The target is the carph-isopro domain-containing protein from Sphingomonas profundi.

Target sequence: MASGLPLFTRFGGIRPMAKTLGEASSNVQDWKRRRRIPTSKQPKVLEIGNRIGLNLTAEDVMFPFPEDRPADHARKPHPDFGDMEPAR

Starting nanobody (VHH) sequence: QVQLQESGGGLVQAGGSLRLSCAASGTIVSDNTVGWYRQAPGKEREFVATILSGDTTNYADSVKGRFTISRDNAKNTVYLQMNSLKPEDTAVYYCAVFEISRSLGNELVDYWGQGTQVTVSS

In silico complex, binder last:
């Protein structure tokens, strides 16, 4: 399903993503080129993505390209007291 | 000022179809993310479908393959085509628009309609 796609594709590409997030398109292009969302922007991306139904995890935002995830392949449960606090 | 009016709800037999409409004024549906949400009695409002400004669509797992969101930019209207309806789809369906406010520091502002009832009988 959509969870195997790059985050940028799940948001509909650079321009729709930028518009949805209130970011300049050049910023989102830079994020795609670097294959990273800046740490300071990750909470907004997670929050807004989930308000619009993308069902994102913190890992989806930390690794916008799924192939960049650590080699263990398994998605681990988010720590209750980690860097992002998903609803439990 | 943004106004959203849902229509097209009603009573339908399981397996049937309905098309919901969300007519918008005060905002442009092609420029913003527009979505459908639903709330059954005693439950929290839940996501159903969205269409982004670039026409990418997203669906809740429970409706994938049965529901289709679309828009008509000339009429400034978003639709939800609901096929193969189940009793579990019974809810009030709300349209929402998510608009970036430049005057509020690029905050995302959500606007909601009053809802339209969909009742699916077994």

All structures and outcomes below are predictions from a structural model, plausible but not checked by experiment.

## Variant 1: S53I

S53I is strongly favored by the calculation and becomes the reference. In the binder's CDR2, Ser53 only grazes target Pro16 and Lys19, whereas Ile53 packs against both and against Thr20. The branched hydrocarbon probably covers a helical surface that serine is too small to fill. Binder Ile100 also gains contact with target Thr20, and the variant comes out ahead even though binder Asp31 loses its salt bridge to target Lys19.

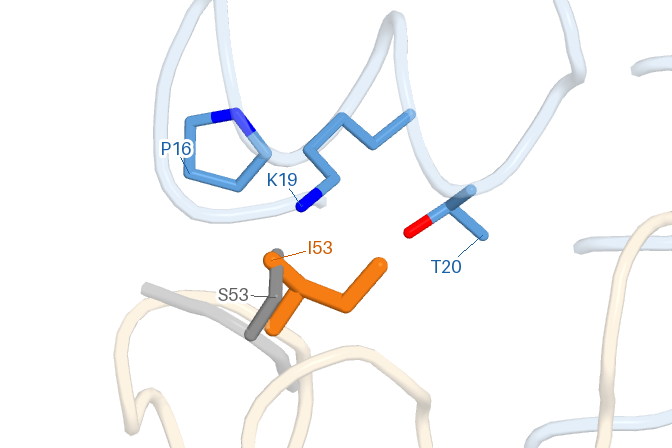
S53I, with the old side chain in gray, the new one in orange, and target Pro16, Lys19 and Thr20 in blue. Dashes in these pictures mark polar contacts in a single prediction; the text counts only contacts that most of the models share.

## Variant 2: F98W/D110N

F98W/D110N is strongly disfavored. In the reference, CDR3 holds target Arg51 in two ways: binder Phe98 lies against it and the adjacent Ile52, while binder Asp110 pairs with its charge. The variant cannot be placed reliably on the target, so its contacts are unknown. The larger ring, the lost charge or both could be responsible.

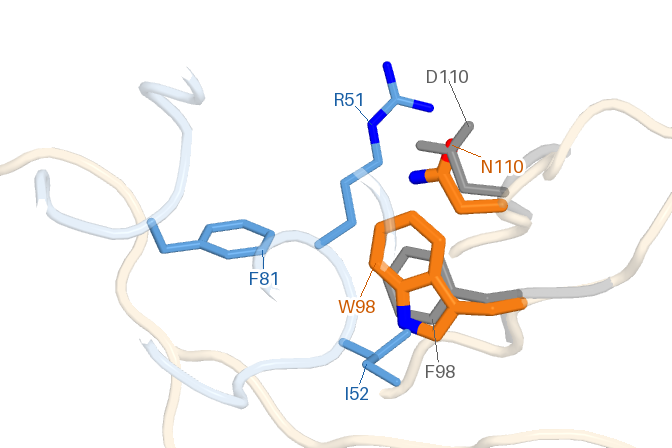
F98W/D110N with target Arg51, Ile52 and Phe81.

## Variant 3: T33V/V34M

The calculation favors T33V/V34M, and both CDR1 substitutions join S53I in the reference. Binder Val33 rests on target Ile52 as threonine did, but a methyl in place of the hydroxyl may suit that nonpolar neighbor better. Position 34 has no lasting target contact before or after. Binder Asp31 gains a backbone hydrogen bond with target Lys19, while binder Ile53 loses its packing against target Thr20. Neither substitution is tested alone, so the credit cannot be divided.

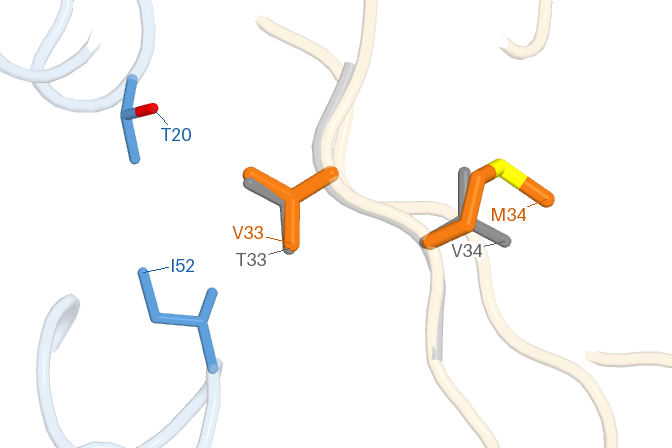
T33V/V34M with target Thr20 and Ile52.

## Variant 4: N58S/N106I

N58S/N106I is strongly disfavored, and the reference stands. Binder position 58 only brushes target Gly53 and Leu54 with either side chain. Binder Asn106 skims target Leu21 and Gly22, and isoleucine there settles against Gly22. These small contact changes do not explain so large a setback.

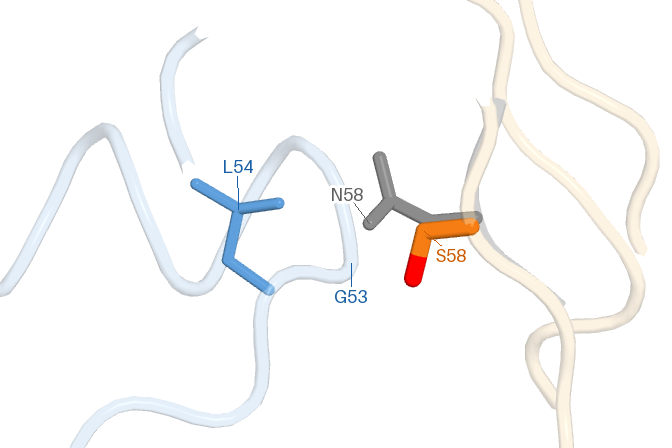
N58S beside target Gly53 and Leu54.

## Variant 5: L52T/F98Y

The calculation strongly disfavors L52T/F98Y. Binder Leu52 spans target Phe11 and Ile52, but the shorter threonine reaches only Phe11. Binder Tyr98 stays on target Ile52 and trades packing against Arg51 for a hydrogen bond to its backbone. Thinner nonpolar coverage of this patch is a plausible cost. New contacts from binder Thr56 to target Thr9 and Arg10, and from binder Asn58 to target Leu54, do not compensate.

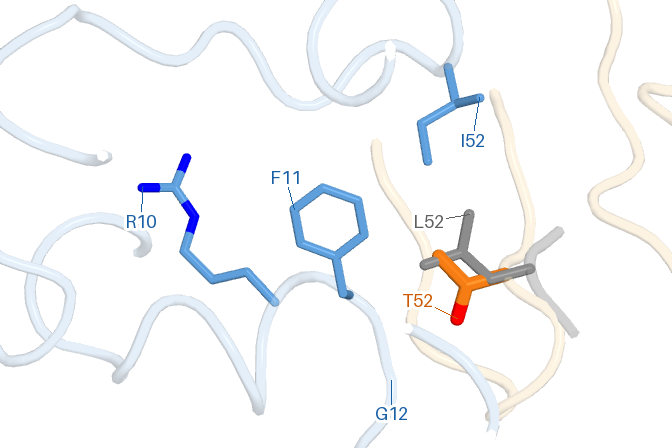
L52T with target Arg10, Phe11, Gly12 and Ile52.

## Variant 6: G54R

G54R is strongly disfavored. Binder Gly54 hardly reaches target Pro16, while arginine packs against it, so the contacts alone do not account for the result. The CDR2 turn may depend on backbone angles that glycine adopts most easily.

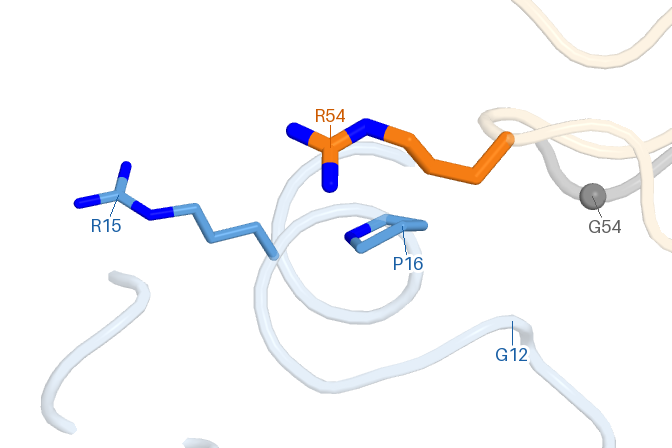
G54R near target Gly12, Arg15 and Pro16.

## Variant 7: F98M

F98M is disfavored by the calculation. Methionine keeps the binder's contacts with target Arg51 and Ile52, though binder Ile100 loses target Thr20. A flexible chain probably offers these residues a less well-defined surface than the flat phenyl ring does.

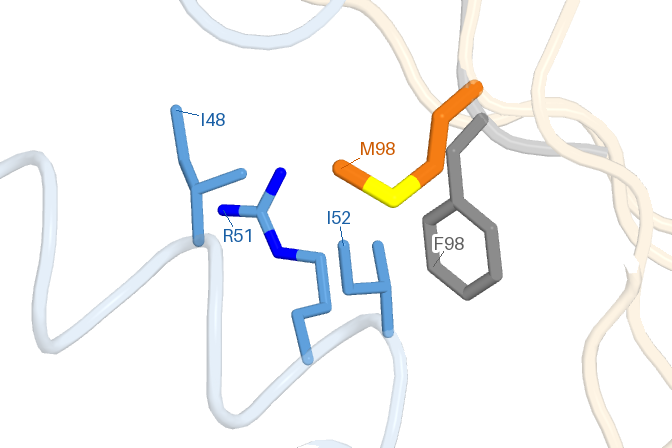
F98M with target Ile48, Arg51 and Ile52.

## Variant 8: D31P/I100F

Together, D31P/I100F are strongly disfavored. Binder Asp31 has a backbone hydrogen bond with target Lys19, whereas proline, which restricts the backbone and lacks an amide hydrogen, makes no persistent contact. At binder position 100, packing shifts from target Thr20 and Gly22 to Leu21 and Gly22, and binder Asn58 picks up target Leu54. Either substitution could disturb the fit around the end of this target helix.

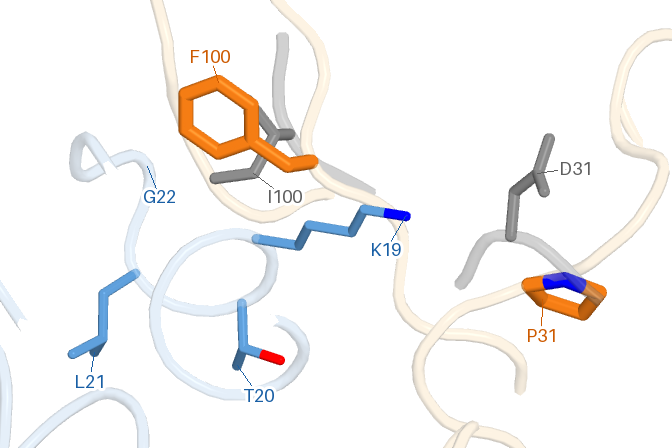
D31P/I100F with target Lys19, Thr20, Leu21 and Gly22.

## Variant 9: L108Y/D110F

The calculation disfavors L108Y/D110F. Binder Leu108 lies against target Ile48 and Arg51 and makes a backbone hydrogen bond with Arg51, while tyrosine retains only Ile48. Binder Phe110 touches target Arg51 but cannot reproduce aspartate's salt bridge, and binder Ile100 loses target Thr20. The added aromatic surface seems a poor exchange for the polar bonds to the arginine.

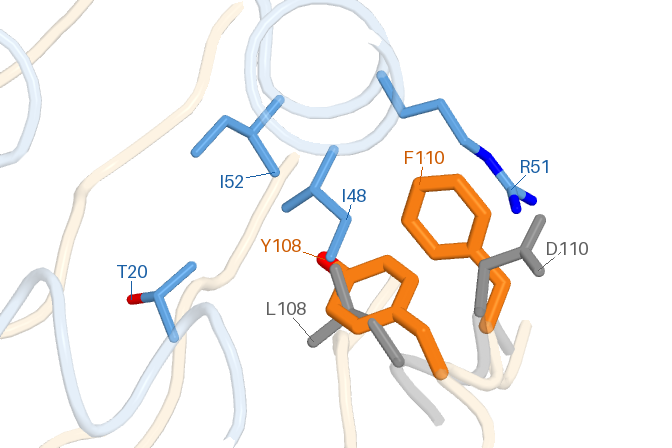
L108Y/D110F with target Thr20, Ile48, Arg51 and Ile52.

## Variant 10: I53T/L104R

I53T/L104R is disfavored relative to the reference. Binder Thr53 makes only glancing contact where isoleucine sat firmly on target Pro16 and Lys19, and position 104 has no stable target contact in either form. Binder Phe98 loses target Arg51 as binder Asn58 gains target Leu54. The smaller side chain at 53 is the likelier cause, although the added charge at 104 may contribute.

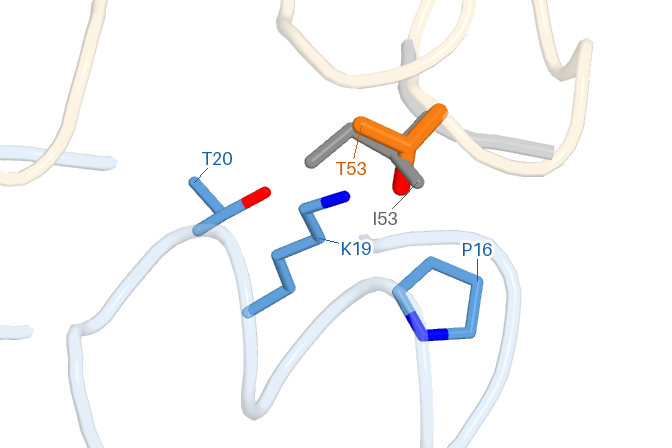
I53T beside target Pro16, Lys19 and Thr20.

## Variant 11: T50S/L108Y

T50S/L108Y comes out disfavored. Binder Ser50 keeps threonine's hydrogen bond to the backbone of target Ile52 but, lacking the methyl, no longer packs against that residue, which binder Phe47 now touches. Binder Tyr108 again holds only target Ile48, and binder Phe98 also loses target Arg51. Looser packing around target Arg51 and Ile52 may explain the outcome.

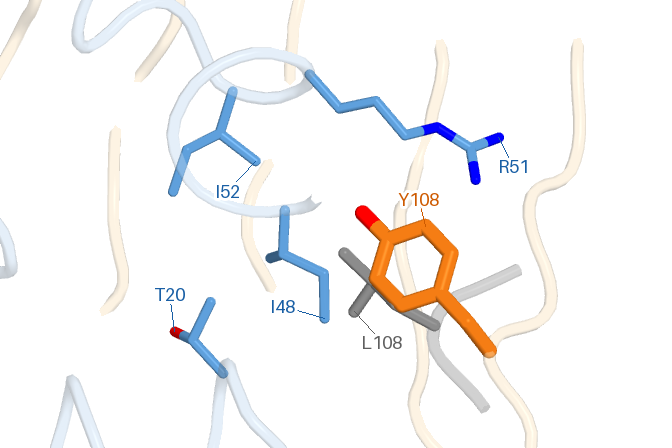
L108Y with target Thr20, Ile48, Arg51 and Ile52.

## Variant 12: Y59F/F98N

The calculation strongly disfavors Y59F/F98N. Binder position 59 has no sustained target contact with either ring. Binder Asn98 still meets target Ile52 but gives up Arg51, and the backbone hydrogen bond between binder Asp31 and target Lys19 disappears. A small polar amide is probably a poor replacement for the phenyl ring, though an indirect effect of Y59F remains possible.

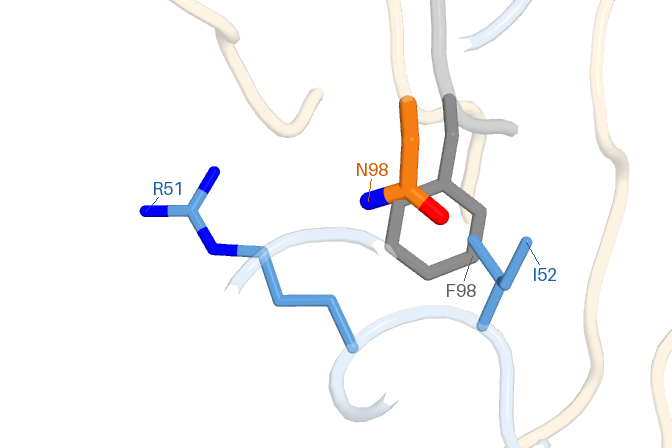
F98N beside target Arg51 and Ile52.

## Variant 13: I53S/I100F

I53S/I100F is strongly disfavored. Serine reduces the binder's packing against target Pro16 and Lys19 to a faint touch on Pro16. Binder Phe100 again contacts target Leu21 and Gly22 instead of Thr20 and Gly22. The loss at 53 could be enough by itself, so the effect of Phe100 remains uncertain.

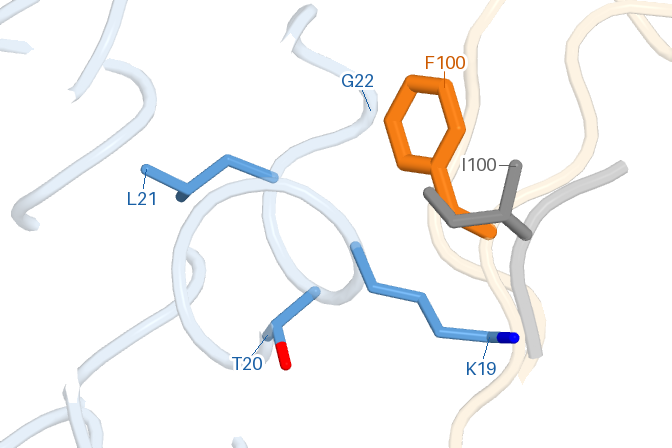
I100F with target Lys19, Thr20, Leu21 and Gly22.

## Variant 14: T50V/L108S

T50V/L108S is strongly disfavored by the calculation. Binder Val50 preserves the packing against target Ile52 but has no hydroxyl to bond with its backbone. Binder Ser108 still touches target Ile48 and hydrogen-bonds to Arg51, yet no longer packs along the arginine. Either loss may matter, and a new contact between binder Val33 and target Thr20 does not offset them.

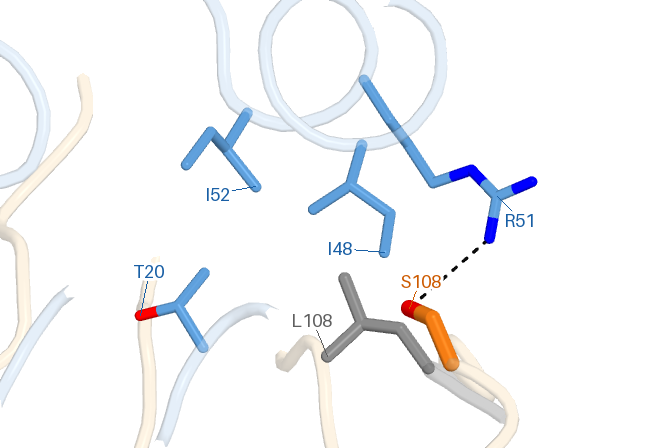
L108S with target Thr20, Ile48, Arg51 and Ile52.

## Variant 15: L52F/G54A

The calculation strongly disfavors L52F/G54A. In the reference, binder Leu52 fits against target Phe11 and Ile52, and binder Gly54 lies at the edge of target Pro16. The variant yields no dependable binding arrangement to compare. Crowding by the ring or strain in the CDR2 turn are both possible.

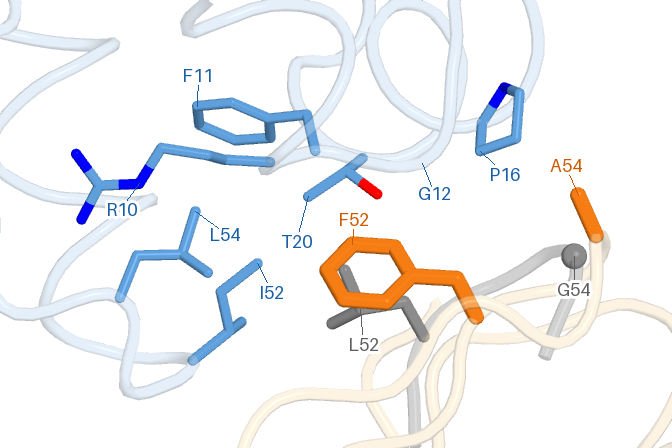
L52F/G54A amid target residues including Phe11, Pro16 and Ile52.

## Variant 16: I53N

I53N is disfavored. Asparagine keeps the binder's packing against target Pro16 and Lys19 and adds a hydrogen bond to Thr20, while binder Asn58 gains target Leu54. The extra contacts may not repay the cost of stripping water from an amide, a cost isoleucine largely avoids.

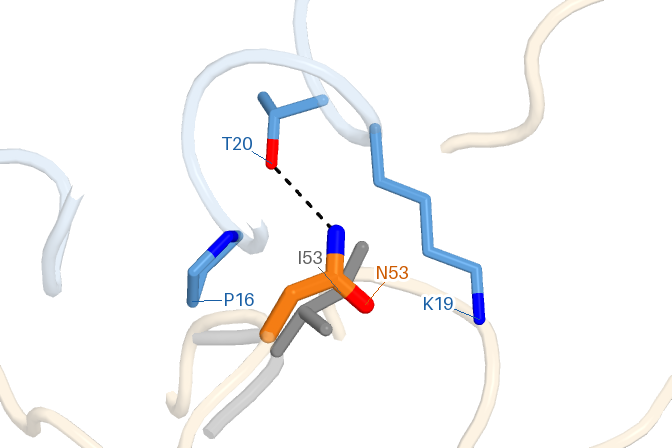
I53N beside target Pro16, Lys19 and Thr20.

## Variant 17: D31F

D31F is strongly disfavored. The binder's new ring leans on target Lys19, but the backbone hydrogen bond with that residue is gone. Losing this bond, along with a negative charge near the lysine, probably outweighs the added packing.

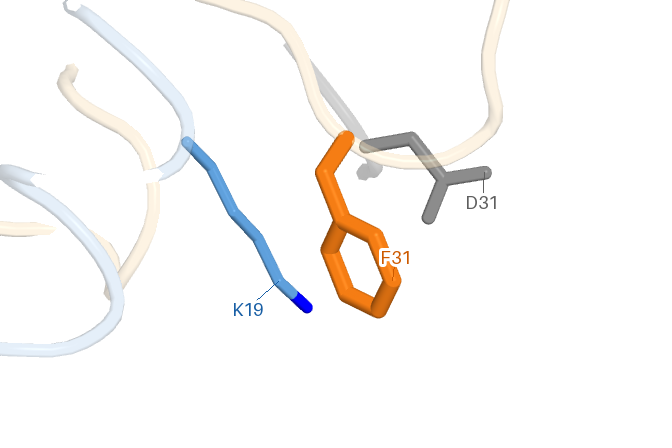
D31F beside target Lys19.

## Variant 18: I53S

The calculation strongly disfavors I53S, a return to the starting residue. Binder Ser53 only skims target Pro16, Lys19 and Thr20, where isoleucine packed against the first two. Binder Phe98 also loses target Arg51, while binder Val33 gains target Thr20. This single reversal indicates that Ile53 still matters after the CDR1 substitutions.

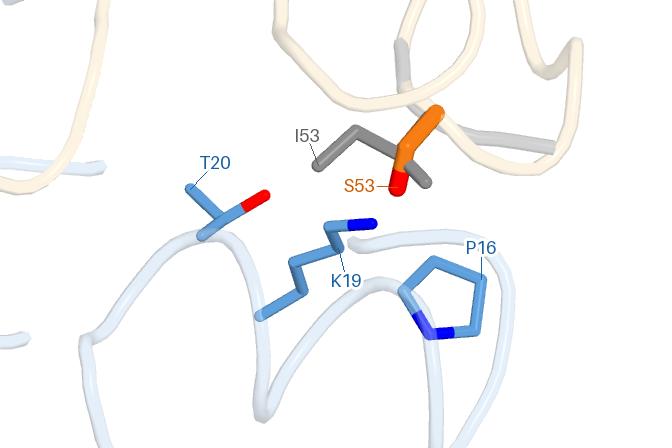
I53S beside target Pro16, Lys19 and Thr20.

## Final design

The best design is variant 3, which carries T33V/V34M/S53I. It is strongly favored over the start, and its interface is predicted with confidence.

Final sequence: QVQLQESGGGLVQAGGSLRLSCAASGTIVSDNVMGWYRQAPGKEREFVATILIGDTTNYADSVKGRFTISRDNAKNTVYLQMNSLKPEDTAVYYCAVFEISRSLGNELVDYWGQGTQVTVSS

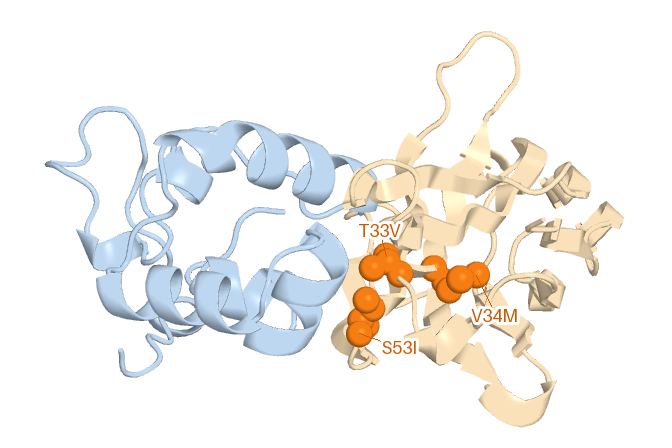
The final complex, with the target in pale blue, the binder in pale orange and the T33V/V34M/S53I side chains as orange spheres.

## What the predictions favor

The modelled interface centers on target Arg51 and Ile52. Around Arg51, the predictions favor a binder that combines packing and polar bonds: Phe98 and Leu108 lie along it, Asp110 pairs with its charge, and Tyr37 bonds to its backbone. Target Ile52 is best served by closely fitting, mostly nonpolar neighbors, namely binder Val33, Leu52, Phe98 and Thr50, the last of which also supplies a hydroxyl for a hydrogen bond. Much of this evidence comes from paired substitutions, so most individual preferences are tentative.

At the target helix bearing Pro16, Lys19 and Thr20, the clearest preference is for a hydrophobic side chain at binder position 53, where isoleucine is favored over asparagine and strongly over serine. Binder Asp31 and Ile100 complete this patch, and Gly54 is best left unchanged.

The predictions argue against small or polar residues at binder position 53, replacing Phe98, resizing Leu52 or Leu108, and giving up hydrogen bonds with target Lys19, Arg51 or Ile52 for extra nonpolar surface. An added contact alone is no sign of better predicted binding.